A nanobody against a DUF503 domain-containing protein

The surface this nanobody covers is a patch of strands and neighbouring loops, with hydrophobic side chains lying beside charged ones. It belongs to a DUF503 domain-containing protein from Candidatus Hydrogenedentes. All structures and binding effects here are computed predictions, not measurements.

Target sequence: MTIGLLQLDLLLPEANSLKDKRRVLKSLKDRLHNRFNCSVAETEYQDTWRRSRIAVCVVGGETAHVNSQLSSIVAYVEGNGGAVLADYRIEML

Starting nanobody: QLQLVESGGGLVQAGGSMRLSCAASRNVNFIYMGWHRQAPGKQRELVAKILRGRPSYADSVKGRFTISRDNTKNTVYLQMNSLKVEDTAVYYCAAVDLSNYEWYWGQGTQVTVSS

Here is the predicted structure of the unmutated complex.
Amino acid sequence: MTIGLLQLDLLLPEANSLKDKRRVLKSLKDRLHNRFNCSVAETEYQDTWRRSRIAVCVVGGETAHVNSQLSSIVAYVEGNGGAVLADYRIEML
Amino acid sequence: QLQLVESGGGLVQAGGSMRLSCAASRNVNFIYMGWHRQAPGKQRELVAKILRGRPSYADSVKGRFTISRDNTKNTVYLQMNSLKVEDTAVYYCAAVDLSNYEWYWGQGTQVTVSS
């Protein structure tokens, strides 16, 4: 059993309110859940309009598979409009 | 205290060109530098950005606008060609500090495109 943790540091350049931020993040979370078997939560900066830190967790039988899933999530987020991926970190637990 | 100061705005005829400049008051390692604009009665929108040295553009300005950076002068530029009346807005410079991901904004410069 392998647990993979992905931390995403996001910039939200077009968020002009907390409501705008929530809309962008909800759309991102929904698309991630639709494409990947993962858990997603905002862990920091909940009250900051144009910044977010998101944690993504994936569990699997093999480390190589979990790493491949997390790398695909990073690539997806990098290609997604509305949010800018400033940094990410992957940790196998 | 980091400040961003825009310059270069003004009045221009449709089809014309204009170059905006944004000077940072300190030499800071920015992960993001960009131009946003706000037309009357509309929300601020992203126009162009440089993220980790890679430029990208809103679809409405692709092929007409070019963003560039001069690291020796702590300055980012927006070259605007083939200007349209729809480009009329206040243009804001934005930057994000690599060390803490804090957003900084300029005061804005007016660009008015007349037909």

The target's strands supply D9, L11, R51 and V84 through D87, and its loops supply L12, P13, E14, N16 and R50. Numbering is sequential along each chain, not by an antibody scheme. Mutations are always in the binder, and each mutant is built from and compared with the reference, the best design so far.

Can Y101R, in CDR3, be regarded as beneficial for engaging the target?

Prediction: No, it is detrimental. The tyrosine lies against target D9 and R51 and hydrogen bonds to D87, while the mutant cannot be placed reliably. Arginine could in principle pair with either aspartate, but here it apparently fails to compensate for the ring.

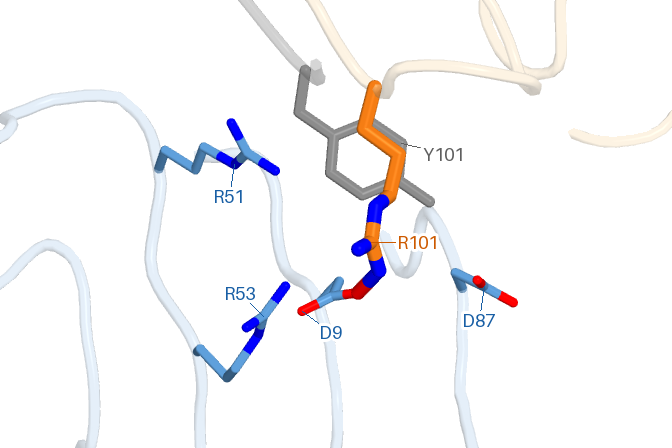
Y101R near target D9, R51, R53 and D87, with the old side chain gray, the new one orange and target residues blue. Each close-up shows one of several predicted models, with close polar atoms joined by dashes; the description keeps to bonds found in a majority of the models.

Would you expect R52F, in CDR2, to destabilise the complex?

Prediction: Yes, the complex is likely destabilised. The arginine touches target A86 and hydrogen bonds to the backbone of L85 and A86. A phenylalanine side chain cannot donate those bonds, which may explain why no dependable pose emerges.

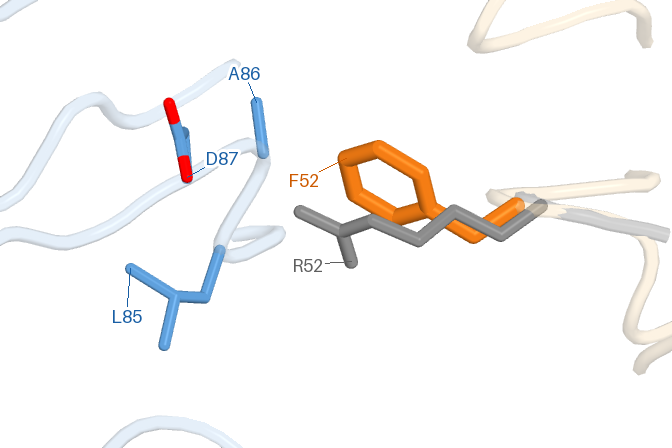
R52F overlaid on the reference pose, beside target L85, A86 and D87.

Is the mutant with Y32V in CDR1 and L51E in CDR2 likely to gain or lose affinity?

Prediction: It is likely to lose affinity. Binder Y32 covers target L11 and P13, and binder L51 meets target V84. The mutant's placement is uncertain. Shrinking one side chain and charging the other could each spoil this hydrophobic fit.

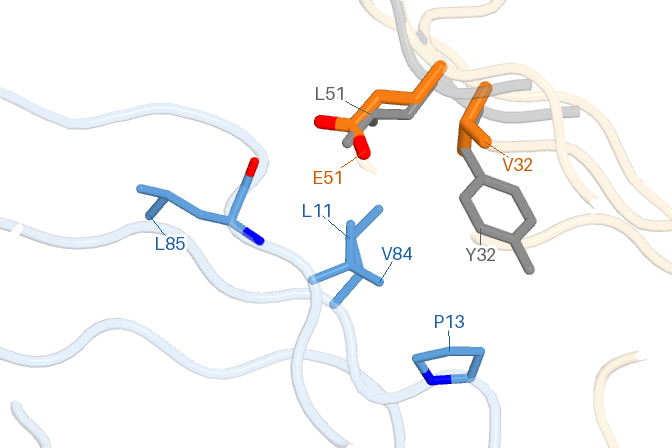
Y32V and L51E on the reference pose, with target L11, P13, V84 and L85.

Does pairing N29I in CDR1 with N100G in CDR3 raise or lower affinity?

Prediction: It raises affinity, and this mutant becomes the reference. Binder position 29 makes no steady contact before or after. Position 100 loses its backbone hydrogen bond to target R51, which the glycine only grazes. Elsewhere, binder Y101 gains contact with target A86, and binder R44 no longer sits near the like-charged target R50. These shifts may help, but neither mutation can be credited alone.

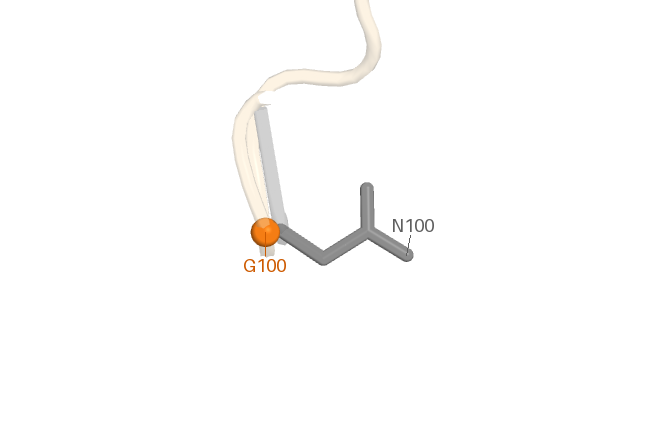
N100G, with no target residue near enough to draw.

Can R52N in CDR2 with V96T in CDR3 be regarded as beneficial?

Prediction: No, the pair is strongly detrimental, leaving no reliable pose. Asparagine may be too short for arginine's bonds to the target backbone at L85 and A86, and threonine adds a hydroxyl where valine meets target L11.

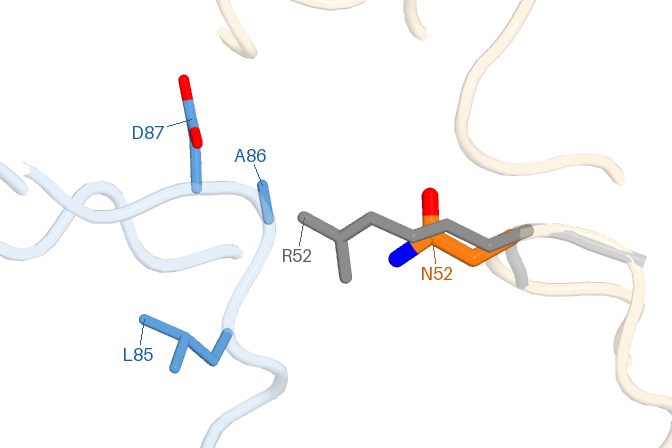
R52N on the reference pose, near target L85, A86 and D87.

Would you expect Y101K to destabilise the complex?

Prediction: Yes, the complex is likely much less stable. In this reference the tyrosine contacts target D9, R51, A86 and D87, hydrogen bonding to the last. The mutant has no clear placement, suggesting that lysine cannot replace that broad contact in this setting.

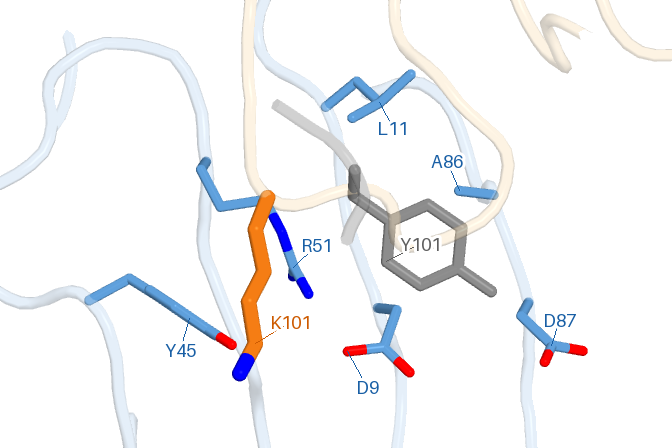
Y101K on the reference pose, among target D9, L11, Y45, R51, A86 and D87.

Is the V96L mutant likely to gain or lose affinity?

Prediction: It is likely to lose a great deal. Valine rests against target L11, and with leucine the binding geometry is unresolved. Both are hydrophobic, so size or branching probably matters here.

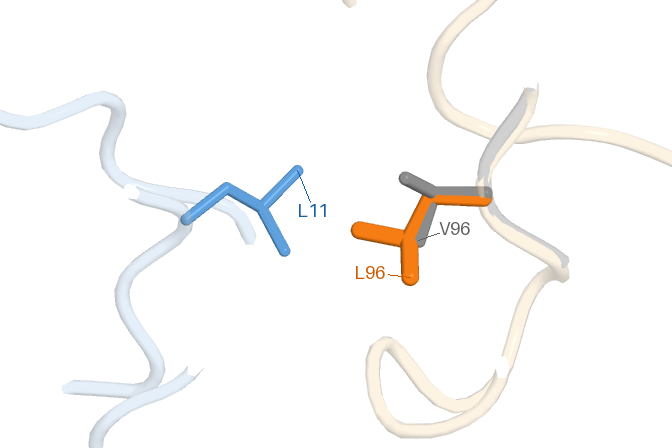
V96L overlaid on the reference pose, next to target L11.

Does Y32L raise or lower affinity relative to the reference?

Prediction: It lowers affinity sharply, and the mutant cannot be positioned with confidence. Target L11 and P13 may need tyrosine's broad face, since aromatic rings often stack well on proline.

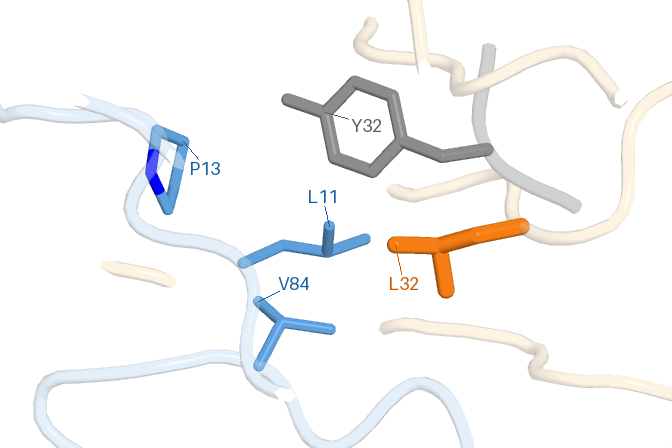
Y32L with target L11, P13 and V84.

Can G100W be regarded as beneficial for engaging the target?

Prediction: No, it is detrimental. Tryptophan, like glycine, only brushes target R51, so the added bulk brings no new packing. The contacts do not explain the decline.

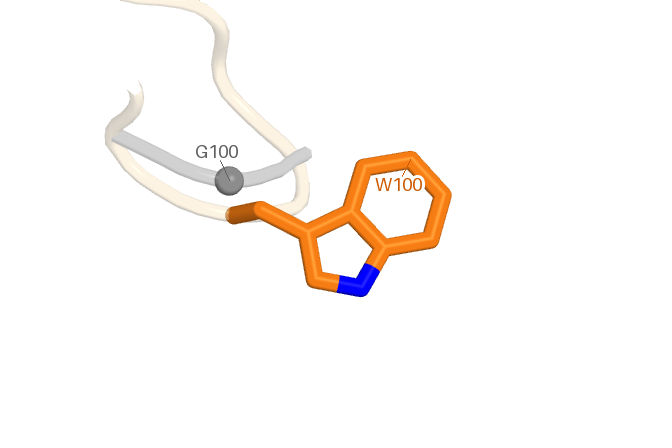
G100W, with no target residue within drawing range.

Would you expect Y32V with Y101E to destabilise the complex?

Prediction: Yes, probably severely, and no trustworthy pose remains. The binder loses one ring from target L11 and P13 and another from beside target D9 and D87, whose negative charges may repel the glutamate.

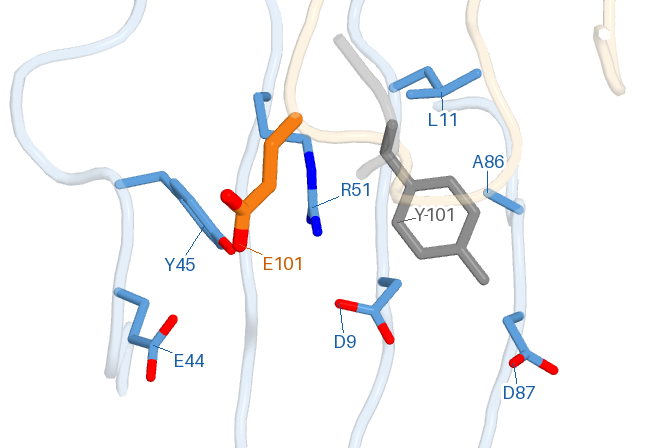
Y101E on the reference pose, with target D9, L11, E44, Y45, R51, A86 and D87.

Is the mutant combining K49V in CDR2 with Y101K likely to gain or lose affinity?

Prediction: It is likely to lose heavily. Binder K49 only skims target V84, and the new contacts are uncertain. Y101K alone already does badly in this reference, so little can be inferred about K49V.

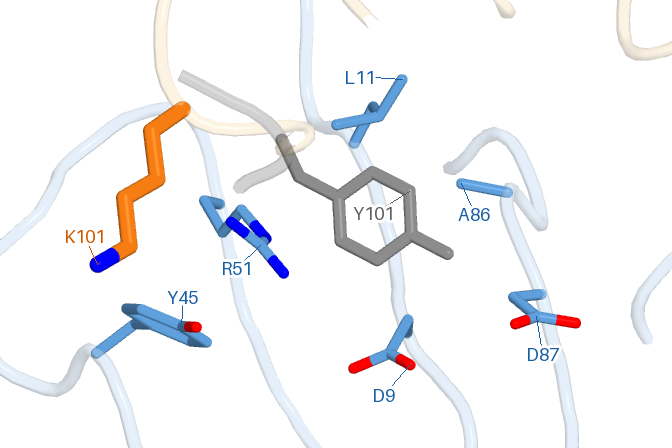
Y101K near target D9, L11, Y45, R51, A86 and D87.

Does Y32I together with Y101K raise or lower affinity?

Prediction: It lowers affinity greatly, with no convincing placement. Isoleucine probably cannot reproduce the ring's fit over target L11 and P13, though its effect cannot be separated from that of Y101K.

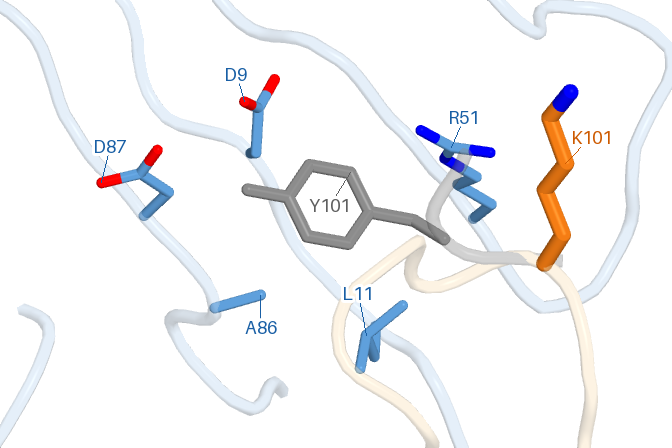
Y101K beside target D9, L11, R51, A86 and D87.

Can R52N with the CDR3 mutation W103D be regarded as beneficial?

Prediction: No, the pair is highly detrimental. The tryptophan lies against target P13 and R50 and hydrogen bonds to the R50 backbone. Aspartate offers a complementary charge but little surface, while R52N puts the bonds to target L85 and A86 at risk. The resulting pose is unreliable.

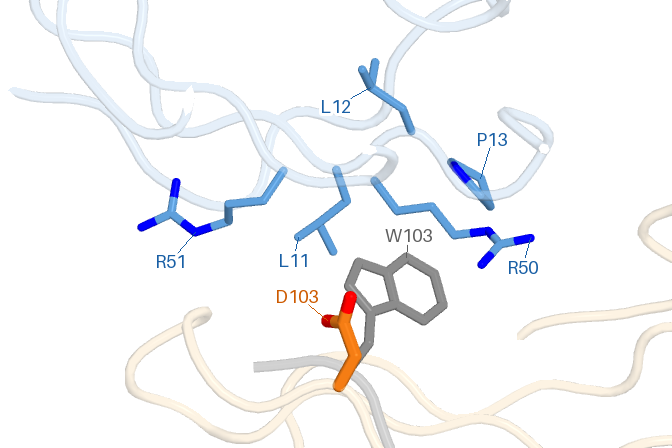
W103D on the reference pose, with target L11, L12, P13, R50 and R51.

Would you expect Y101E with W103Y to destabilise the complex?

Prediction: Yes, likely by a wide margin, and the mutant's contacts are unresolved. Binder position 103 stays aromatic but offers target P13 and R50 a smaller ring. Glutamate near target D9 and D87 could also account for the loss.

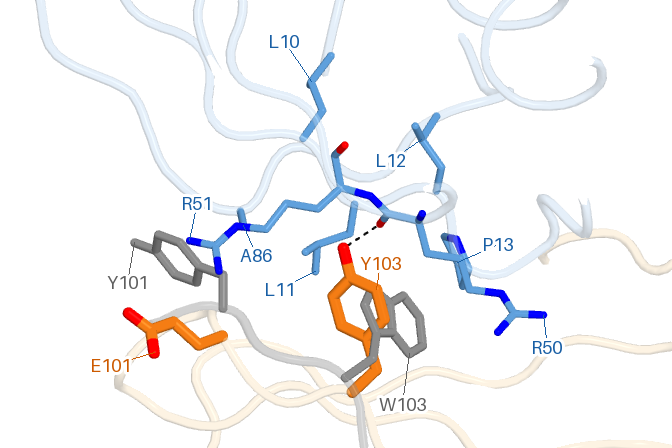
Y101E and W103Y with target L10, L11, L12, P13, R50, R51 and A86.

Is the mutant carrying L51K and R52L likely to gain or lose affinity?

Prediction: It is likely to lose much of its affinity, and it has no settled pose. Lysine brings charge to the hydrophobic contact with target V84, and leucine's side chain cannot bond to the target backbone at L85 and A86. Either could be responsible.

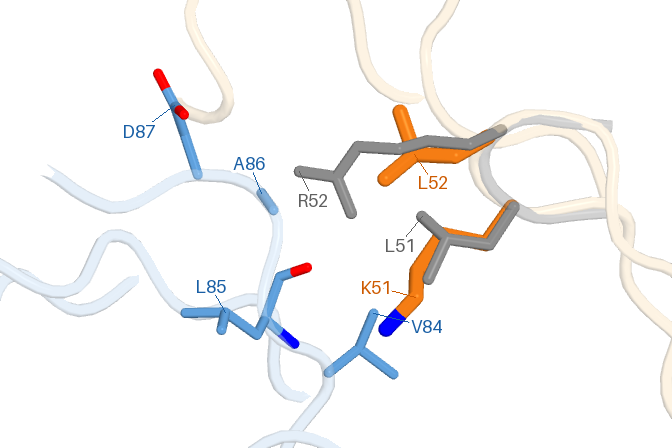
L51K and R52L on the reference pose, along target V84, L85, A86 and D87.

Does L51V raise or lower affinity relative to the reference?

Prediction: It raises affinity and is carried into the new reference. Valine keeps the hydrophobic contact with target V84, and binder G100 gains a backbone hydrogen bond to target R51. The shorter side chain may let the binder seat better.

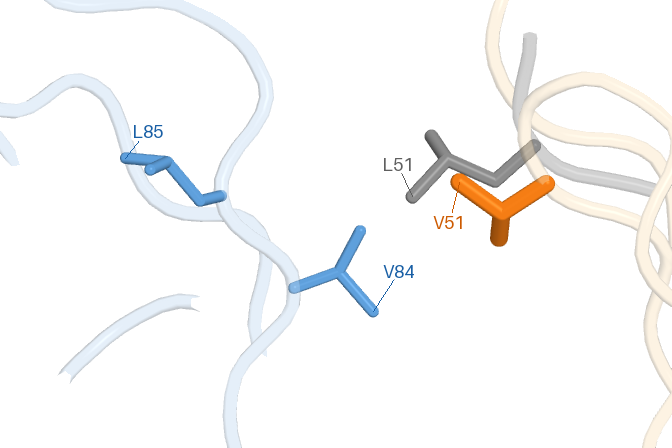
L51V beside target V84 and L85.

Can G100N with Y101K be regarded as beneficial for engaging the target?

Prediction: Yes, the pair is beneficial, and both mutations are kept. Binder position 100 retains its backbone bond to target R51. Lysine gives up tyrosine's contacts with target D9, R51 and A86, but lies against D87 and forms a salt bridge with it. Y101K does badly in the earlier reference with binder G100 and L51, so N100, V51 or both may help position the lysine.

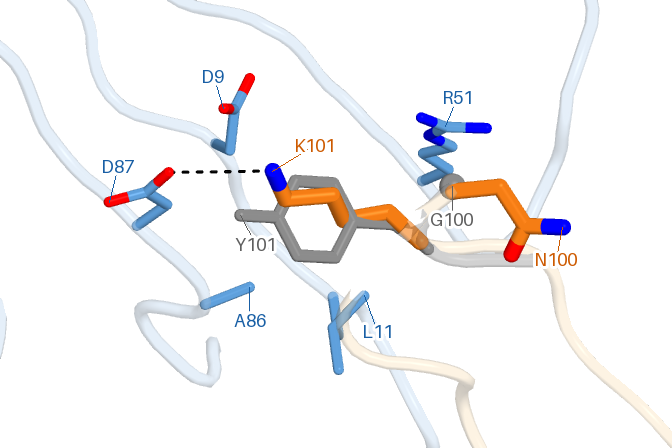
G100N and Y101K with target D9, L11, R51, A86 and D87.

This last mutant is the best design overall. It differs from the start by N29I, L51V and Y101K, with position 100 back to asparagine. It is predicted to bind far better than the start, with moderate confidence in the modelled interface.

Final nanobody: QLQLVESGGGLVQAGGSMRLSCAASRNVIFIYMGWHRQAPGKQRELVAKIVRGRPSYADSVKGRFTISRDNTKNTVYLQMNSLKVEDTAVYYCAAVDLSNKEWYWGQGTQVTVSS

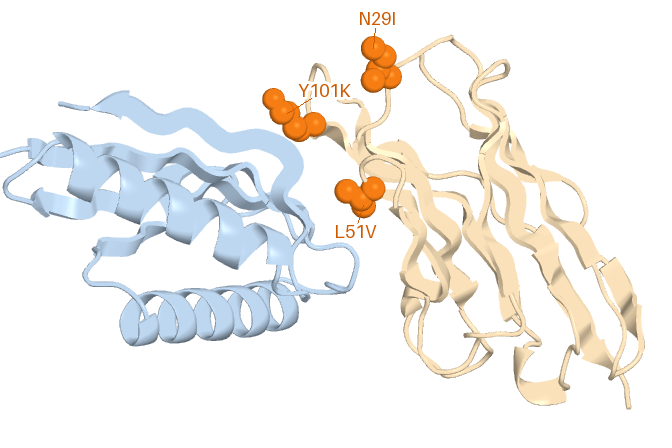
The final complex, with the target pale blue, the binder pale orange and side chains that differ from the start as orange spheres.

For this target, the predictions favor aromatic binder residues around target P13: Y32, which also covers target L11, and W103, which packs and hydrogen bonds at target R50, although W103 is only ever changed alongside another residue. They favor compact hydrophobic side chains at binder V51 and V96, against target V84 and L11 respectively, and a long hydrogen bond donor, binder R52, for the target backbone at L85 and A86. Binder position 101 does best engaging target D87, through tyrosine or, in the presence of N100 and V51, through lysine.

The predictions disfavor aliphatic replacements at binder position 32, loss of arginine at 52, leucine at 96 and tryptophan at 100. Paired mutations also caution against charge at 51 and acidic residues at 101 or 103. A positive charge at 101 is not sufficient by itself, as its predicted value depends on the rest of the binder.